# Tuning a minibinder against a PilZ domain-containing protein

The target sequence, from a Methanosarcinales PilZ domain-containing protein: MMKKRIYHRFPRREVQFEQKNRYYADLPYLVKVMANTDGRFGMFVTESVTRRGYRIQAKREIKVEIVMNGIDFSSLNYRNADSVVGTIEPEGMVDFRISLKYSYLDGEYSRVPFKGDVFLVRAILEGDVLTLRINHIDGPGRTECGRIADTIVDELRRGS

The starting 91-residue minibinder: HQELYERMARELEEFARENPEFARLYEEAKRLQRERLRRARRELGLTPAEARYYYQLFIANIYEAYEARVVREGDIDRFLRDLTEFIRELR

Modelled complex:
Amino acid sequence: MMKKRIYHRFPRREVQFEQKNRYYADLPYLVKVMANTDGRFGMFVTESVTRRGYRIQAKREIKVEIVMNGIDFSSLNYRNADSVVGTIEPEGMVDFRISLKYSYLDGEYSRVPFKGDVFLVRAILEGDVLTLRINHIDGPGRTECGRIADTIVDELRRGS
Amino acid sequence: HQELYERMARELEEFARENPEFARLYEEAKRLQRERLRRARRELGLTPAEARYYYQLFIANIYEAYEARVVREGDIDRFLRDLTEFIRELR
């Protein structure tokens, strides 16, 4: 597997979205939850794939990557979760890249991909406060940063 | 491809008879989609054939999720959760 370059923590010093939550676990637990989120999918509505502006149902699939040792992003999934978790400090900071892959079904019932969205997520744990900083870095913005944050928090809470 | 659609719809109806919570969610999803298509007919000028086409794709999308989560993985709870979130998007 080729190591990917660190694209950037955020393109500039600005943070597009920030949310703080009470959090009583550690960063390794957050990483485990994120590993279990990789590969999940759902349905959503988009209008960009039809010429009349009708918003069709499309599939949204999540891919999760993590920055390891200050090097490029690496895949994070259920298969490598335990190995990755063992390298994570209990507090401090961990960075993820979340890619959303979109596709629609055509008249032949084949999946046709279209431009996805990519986000950088920085999680900062200080005491019992988890801060999520999220920037949208590529794509048309069909999923908002706040939706990404809500998904993470919901998955953390399912584990409690 | 009408034949494939009919098989998918039939399997979903069979599952609805077996699972009351799916039946409830499926009926709500279909109701919301019909409302969306009526609005699109009015506002975007979709023809009846186009509306039927998009309705059938909507069903096919639900079937694909059903086949993956329920048939292949045996995870009905995940499927119902995904469908619930989808319904929120339809509103």
């Amino acid at each position: 597997m080729m190591k990917k370059r660190i694209y950037h923590r955020f393109p500039r010093r600005e943070v597009q979205f920030e949310q703080k939550n009470r959090y009583y676990a550690d960063l390794p637990y957050l990483v485990k939850v994120m590993a279990n989120t990789d590969g999940r999918f759902g349905m959503f509505v988009t209008e960009s794939v039809t010429r009349r502006g009708y918003r069709i149902q499309a599939k949204r699939e999540i891919k999760v990557e993590i920055v390891m040792n200050g090097i490029d992003f690496s895949s994070l999934n259920y298969r490598n979760a335990d190995s990755v978790v063992g390298t994570i400090e209990p507090e401090g900071m961990v960075d993820f890249r979340i890619s959303l892959k979109y596709s629609y079904l055509d008249g032949e019932y084949s999946r046709v991909p279209f431009k996805g969205d990519v986000f950088l997520v920085r999680a900062i744990l200080e005491g019992d406060v988890l801060t999520l900083r999220i920037n949208h870095i590529d794509g048309p913005g069909r999923t908002e940063c706040g939706r990404i944050a809500d998904t993470i928090v919901d998955e953390l809470r399912r584990g409690s | 491809h009408q034949e494939l659609y009919e098989r998918m719809a039939r399997e979903l109806e069979e599952f609805a008879r077996e699972n009351p919570e799916f039946a409830r969610l499926y009926e709500e999803a279909k109701r919301l989609q019909r409302e969306r298509l009526r609005r699109a007919r009015r506002e975007l000028g979709l023809t009846p054939a186009e509306a039927r086409y998009y309705y059938q794709l909507f069903i096919a999308n639900i079937y694909e999720a059903y086949e993956a989560r329920v048939v292949r993985e045996g995870d009905i709870d995940r499927f119902l959760r995904d469908l619930t979130e989808f319904i929120r998007e339809l509103r």

The site lay mostly on the target's strands, where Phe41, Met43 and Val45 offered hydrophobic surface alongside polar Gln57 and Arg111. Target loops added Tyr54 and Tyr109, and helices added Arg147 and Arg158. The binder met this surface with four helices.

All structures and outcomes here were computed, not measured. Each variant was built on the best design so far, the reference, and its substitutions were carried forward only if it beat that design.

## Tyr54Ile/Phe86Tyr

With Tyr54Ile/Phe86Tyr, predicted binding suffered badly. The binder's Tyr54 had rested against target Thr50, Tyr54 and Ile56, and isoleucine reached only the tyrosine. Binder Tyr86 still met target Met43 and Gln57, adding Phe44. Reduced packing at position 54 may explain the loss, though the new hydroxyl at 86 could also have contributed.

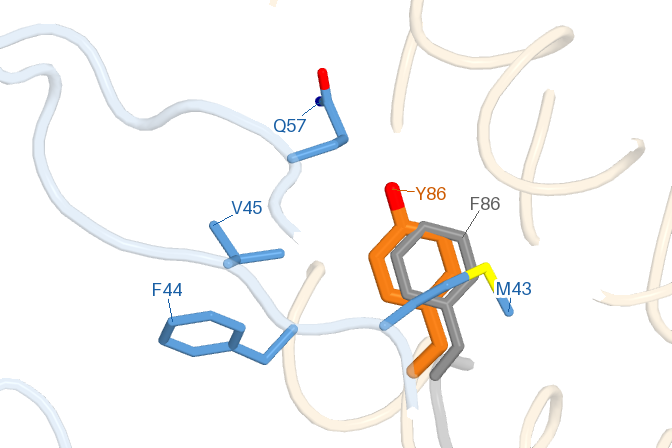
Phe86Tyr beside target Met43, Phe44, Val45 and Gln57, with the old side chain gray, the new one orange and target residues blue. Throughout, dashed lines are the polar contacts of just the one model drawn; the discussion ignores those that don't recur across predictions.

## Gln33Tyr/Asn61Trp

For Gln33Tyr/Asn61Trp, modelled binding was much lower. Binder Tyr33 preserved the hydrogen bonds to target Tyr54 and Gln57. Tryptophan at 61 spread across target residues including Met43 and Lys59, but gave up asparagine's hydrogen bond to target Arg111. Contacts elsewhere vanished too, suggesting that the added bulk disturbed the fit.

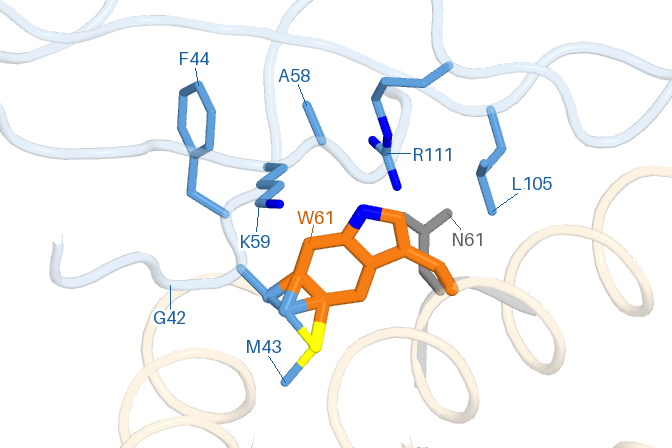
Asn61Trp among target Met43, Lys59, Leu105 and Arg111.

## Met8His/Leu44Glu

The Met8His/Leu44Glu variant's predicted affinity sank below the reference. Binder His8 stayed against target Tyr109, as methionine had, but Glu44 only grazed the target Tyr54 that leucine had leaned on. A carboxylate was probably a poor partner for that ring.

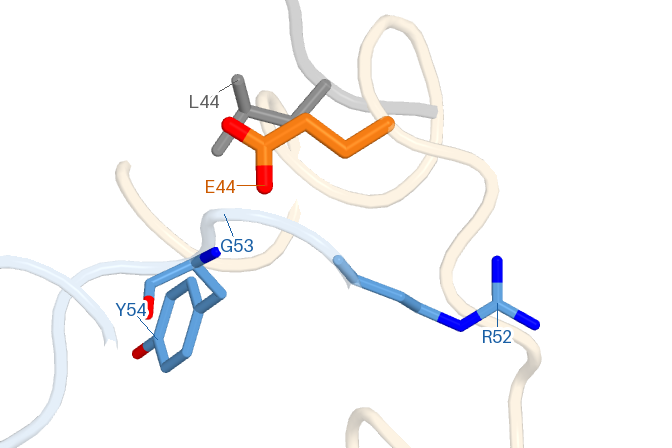
Leu44Glu near target Arg52, Gly53 and Tyr54.

## Ala60Lys/Phe86Asp

Ala60Lys/Phe86Asp raised a flag for a large predicted affinity loss. Binder Ala60 had sat against target Tyr109, and Phe86 against target Met43 and Gln57. The variant could not be placed reliably, so its contacts are unknown, but putting charges into packed positions was plausibly costly.

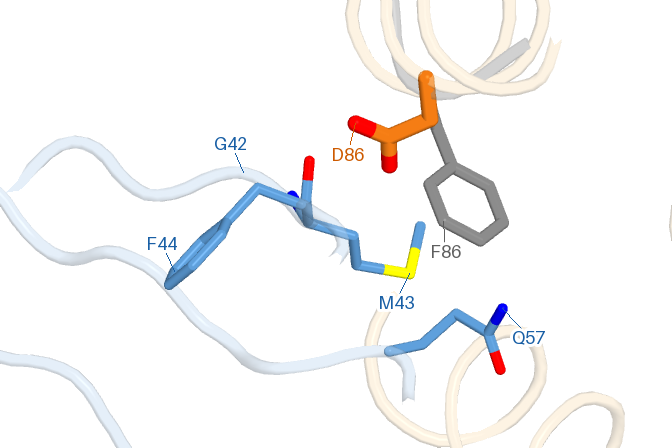
Phe86Asp laid onto the reference pose, near target Met43, Phe44 and Gln57.

## Ala60Leu/Leu90Arg

After Ala60Leu/Leu90Arg, the binder was expected to bind far more loosely. Again, no trustworthy arrangement emerged. Leucine may have crowded target Tyr109 where alanine had fitted, while arginine brought charge to a position that had only brushed target Val45 and Gln57.

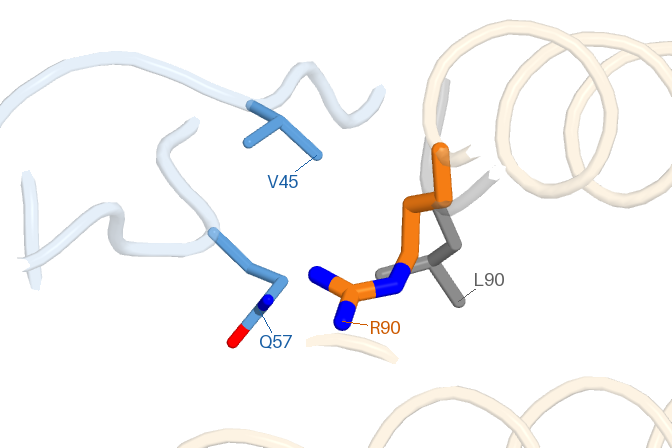
Leu90Arg with target Val45 and Gln57.

## Gln56Arg/Tyr63His

Computed binding after Gln56Arg/Tyr63His was stronger, and this variant became the reference. Binder position 56 made only glancing contact with target Tyr109 before and after, and position 63 had no consistent partner. The contacts did not explain the gain.

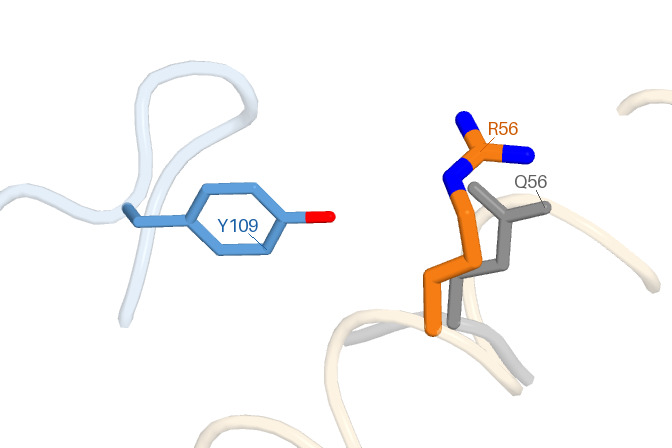
Gln56Arg near target Tyr109.

## Arg36Phe/Leu44Tyr

With Arg36Phe/Leu44Tyr, predicted binding suffered heavily. Binder Arg36 had hydrogen-bonded to the backbone of target Arg55, which a phenylalanine side chain cannot do, and Leu44 had touched target Tyr54. Losing that bond or enlarging position 44 could have been responsible, but the complex was too uncertain to tell.

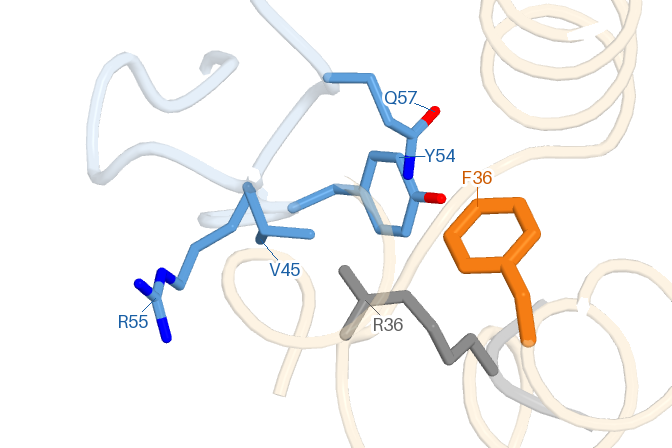
Arg36Phe overlaid on the reference pose, with target Tyr54, Arg55 and Gln57.

## Gln33Glu/Arg69Tyr

For Gln33Glu/Arg69Tyr, modelled binding was higher, and both substitutions were kept. Binder Glu33 retained the hydrogen bonds to target Tyr54 and Gln57. Tyr69, like arginine, lay against target Phe41 and bonded to its backbone. Elsewhere, binder Asp82 gained a hydrogen bond to the target's Met43 backbone. Both changes made the binder more negative, which may have suited this arginine-rich site, though neither was tested alone.

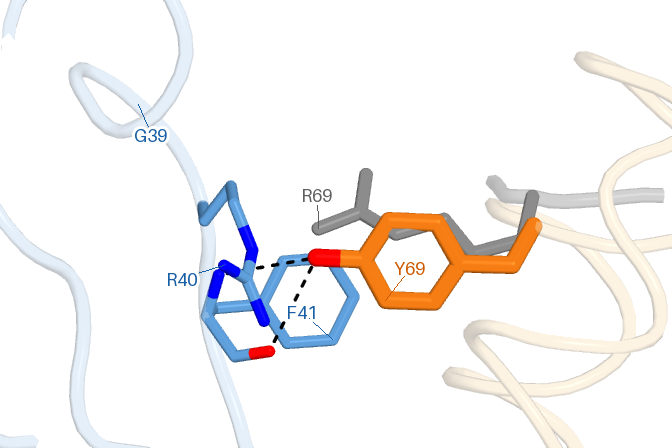
Arg69Tyr beside target Gly39, Arg40 and Phe41.

## Glu33Lys/Leu44Phe

The Glu33Lys/Leu44Phe variant's predicted affinity fell far below the reference. Binder Lys33 bonded to target Gln57 but no longer to Tyr54. Although Phe44 touched target Gly53 and Tyr54, binder Arg36 and Leu37 both came away from that tyrosine. The charge reversal, the larger ring or both seem to have loosened the grip on this loop.

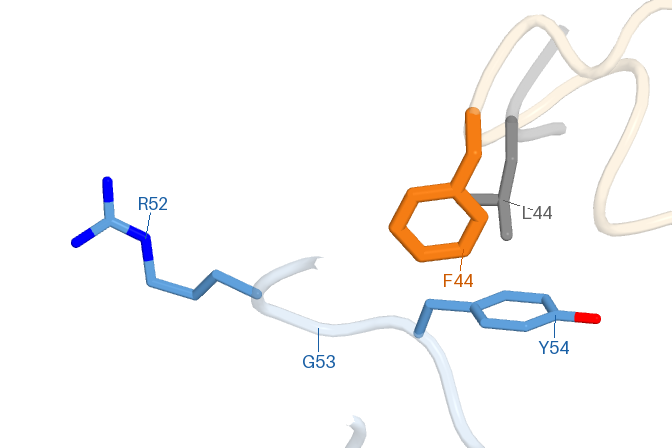
Leu44Phe with target Arg52, Gly53 and Tyr54.

## Phe86Gly/Leu90Ile

The prediction flagged Phe86Gly/Leu90Ile as an affinity loss. Binder Ile90 maintained leucine's contact with target Val45. Phe86 had covered target Met43, Phe44 and Gln57, whereas glycine scarcely reached Met43. Removing the ring was the likelier cause, and glycine also tends to destabilize helices.

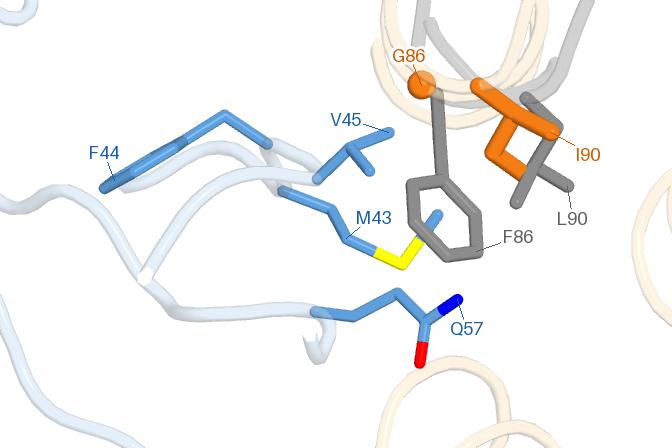
Phe86Gly/Leu90Ile with target Met43, Phe44, Val45 and Gln57.

## Glu33Leu/Asn61Asp

After Glu33Leu/Asn61Asp, the binder was predicted to hold on much more loosely. Its Leu33 had no stable contact, forfeiting the hydrogen bonds to target Tyr54 and Gln57. Binder Asp61 turned the hydrogen bond with target Arg111 into a salt bridge but left target Leu105. The new charge pair apparently could not offset those losses.

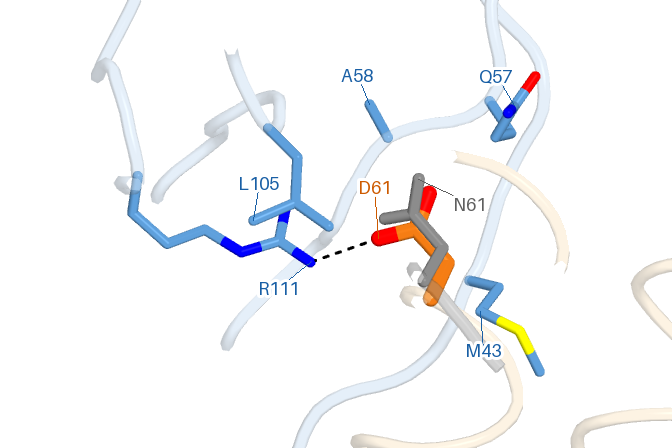
Asn61Asp among target Gln57, Leu105 and Arg111.

## Leu57Lys/Leu90His

Computed binding after Leu57Lys/Leu90His was far weaker. Binder Leu57 had nestled against target Leu105 and Tyr109. Lysine added a hydrogen bond to the Leu105 backbone but lost the tyrosine, while binder His90 remained on target Val45. Both patches probably preferred a nonpolar partner.

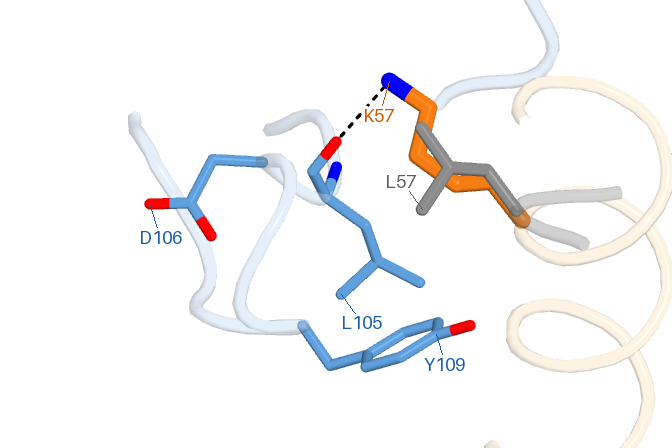
Leu57Lys beside target Leu105, Asp106 and Tyr109.

## Ala40Ile/Glu89Val

With Ala40Ile/Glu89Val, predicted binding dropped sharply. Binder position 40 touched target Tyr54 either way. Binder Glu89 had formed salt bridges with target Arg60 and Arg147 and a hydrogen bond to the Val45 backbone. Valine lost these, which likely outweighed its new backbone bond to target Arg55.

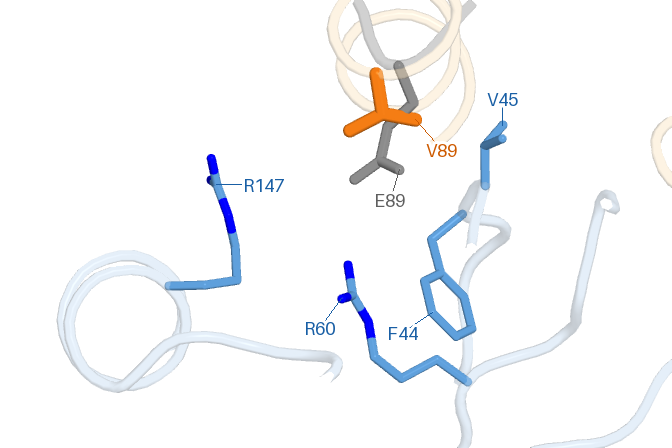
Glu89Val with target Phe44, Val45, Arg60 and Arg147.

## Leu44Ala/Glu85Asp

For Leu44Ala/Glu85Asp, modelled binding was higher, making this the new reference. Binder Ala44 traded leucine's contact with target Tyr54 for one with Gly53, and the backbones of binder Ala44 and Gly45 hydrogen-bonded to target Arg51. Binder Leu46 and Glu50 switched from target Arg52 to Arg51, while Asp85 preserved the salt bridge to target Arg147. The smaller residue at 44 may have let the loops settle together, though its effect was not isolated.

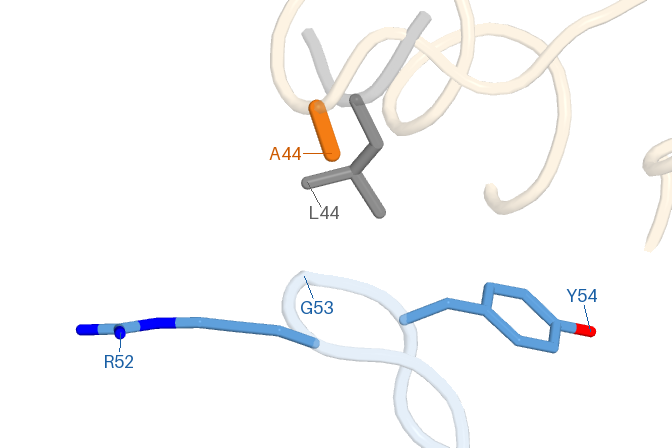
Leu44Ala near target Arg52, Gly53 and Tyr54.

## Ala60Leu/Arg81Pro

The Ala60Leu/Arg81Pro variant's expected affinity fell below the reference. Binder Leu60 still touched target Tyr109, but binder Met8 no longer did. Pro81 removed both packing and a like-charge pairing with target Arg158. Crowding around the tyrosine, or proline straining the fourth helix, could account for the decline.

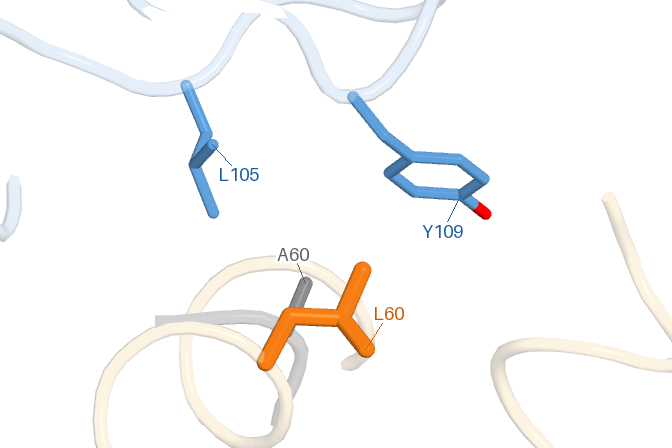
Ala60Leu beside target Leu105 and Tyr109.

## Glu64Asp/Ala68Ser

Glu64Asp/Ala68Ser registered as roughly neutral for predicted affinity, so the reference stood. Binder Asp64 kept the salt bridge to target Arg111 and added one to Lys59, and serine sat on target Phe41 as alanine had. Both positions seemed to tolerate conservative changes.

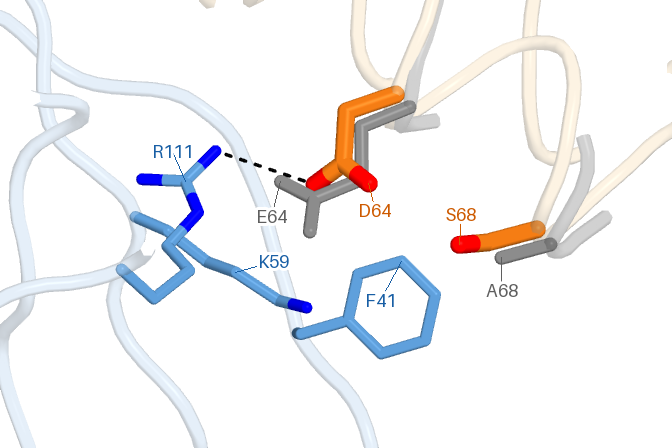
Glu64Asp/Ala68Ser with target Phe41, Lys59 and Arg111.

## Tyr69Phe/Leu90Tyr

After Tyr69Phe/Leu90Tyr, the binder was expected to bind much less tightly. Its Phe69 stayed on target Phe41 but, lacking the hydroxyl, lost the bond to that residue's backbone. Binder Tyr90 kept target Val45 and bonded to Gln57, yet binder Ala65 left target Met43. Either the missing hydroxyl or the bulk at 90 may have been responsible.

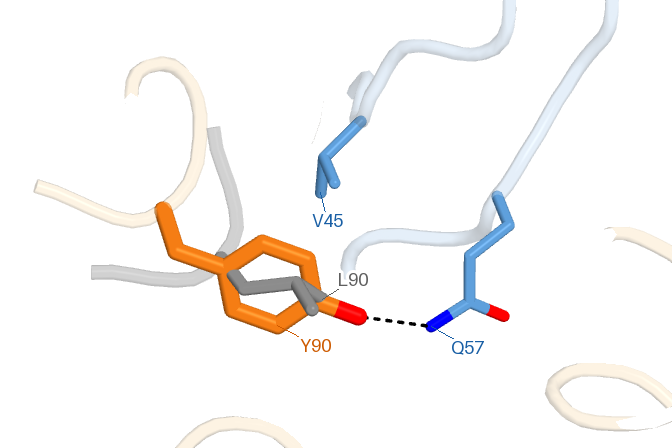
Leu90Tyr near target Val45 and Gln57.

## Glu50Ala/Tyr54Glu

Computed binding after Glu50Ala/Tyr54Glu was weaker. Alanine erased the salt bridge to target Arg51. Binder Glu54 hydrogen-bonded to the target's Tyr54 but lost the old ring's packing against Arg51, and binder Glu33, Arg36 and Leu37 each lost contacts with that target tyrosine. The network around the loop appeared to fray.

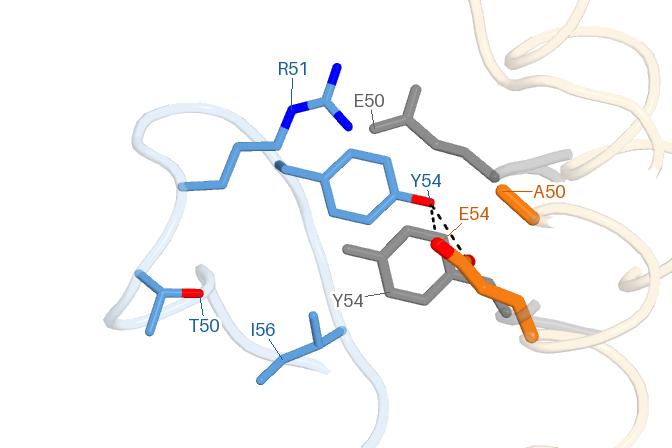
Glu50Ala/Tyr54Glu with target Thr50, Arg51, Tyr54 and Ile56.

## The resulting design

The best design combined Gln33Glu, Leu44Ala, Gln56Arg, Tyr63His, Arg69Tyr and Glu85Asp. It was predicted to bind far better than the start, with a confidently modelled interface.

Its sequence: HQELYERMARELEEFARENPEFARLYEEAKRLERERLRRARREAGLTPAEARYYYRLFIANIHEAYEAYVVREGDIDRFLRDLTDFIRELR

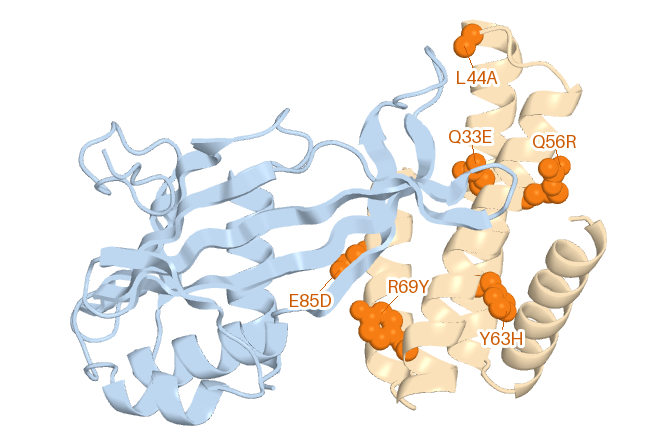
The final complex, with the target pale blue, the binder pale orange and side chains that differ from the start as orange spheres.

## What this target wants

Because substitutions came in pairs, preferences at single positions are inferences. The predictions favored nonpolar packing from binder Phe86 on target Met43 and Phe44, Leu90 on target Val45, and Leu57 and a small Ala60 on target Tyr109.

At the target's Arg51 to Tyr54 loop, they favored a binder with glutamate at 33 and arginine at 36 for hydrogen bonding, alanine at 44, an acid at 50 and tyrosine at 54. Elsewhere they favored binder Tyr69, offering target Phe41 both a ring and a hydroxyl, and Asn61 facing target Arg111. Acids at binder positions 64, 85 and 89 complemented the basic surface, with either length tolerated at 64 and 85.

The predictions disfavored variants that put charge into the nonpolar patches, added bulk at binder positions 44, 60, 61 or 90, stripped hydrogen-bonding groups, or placed glycine or proline in the fourth helix. New contacts often failed to make up for the ones they displaced.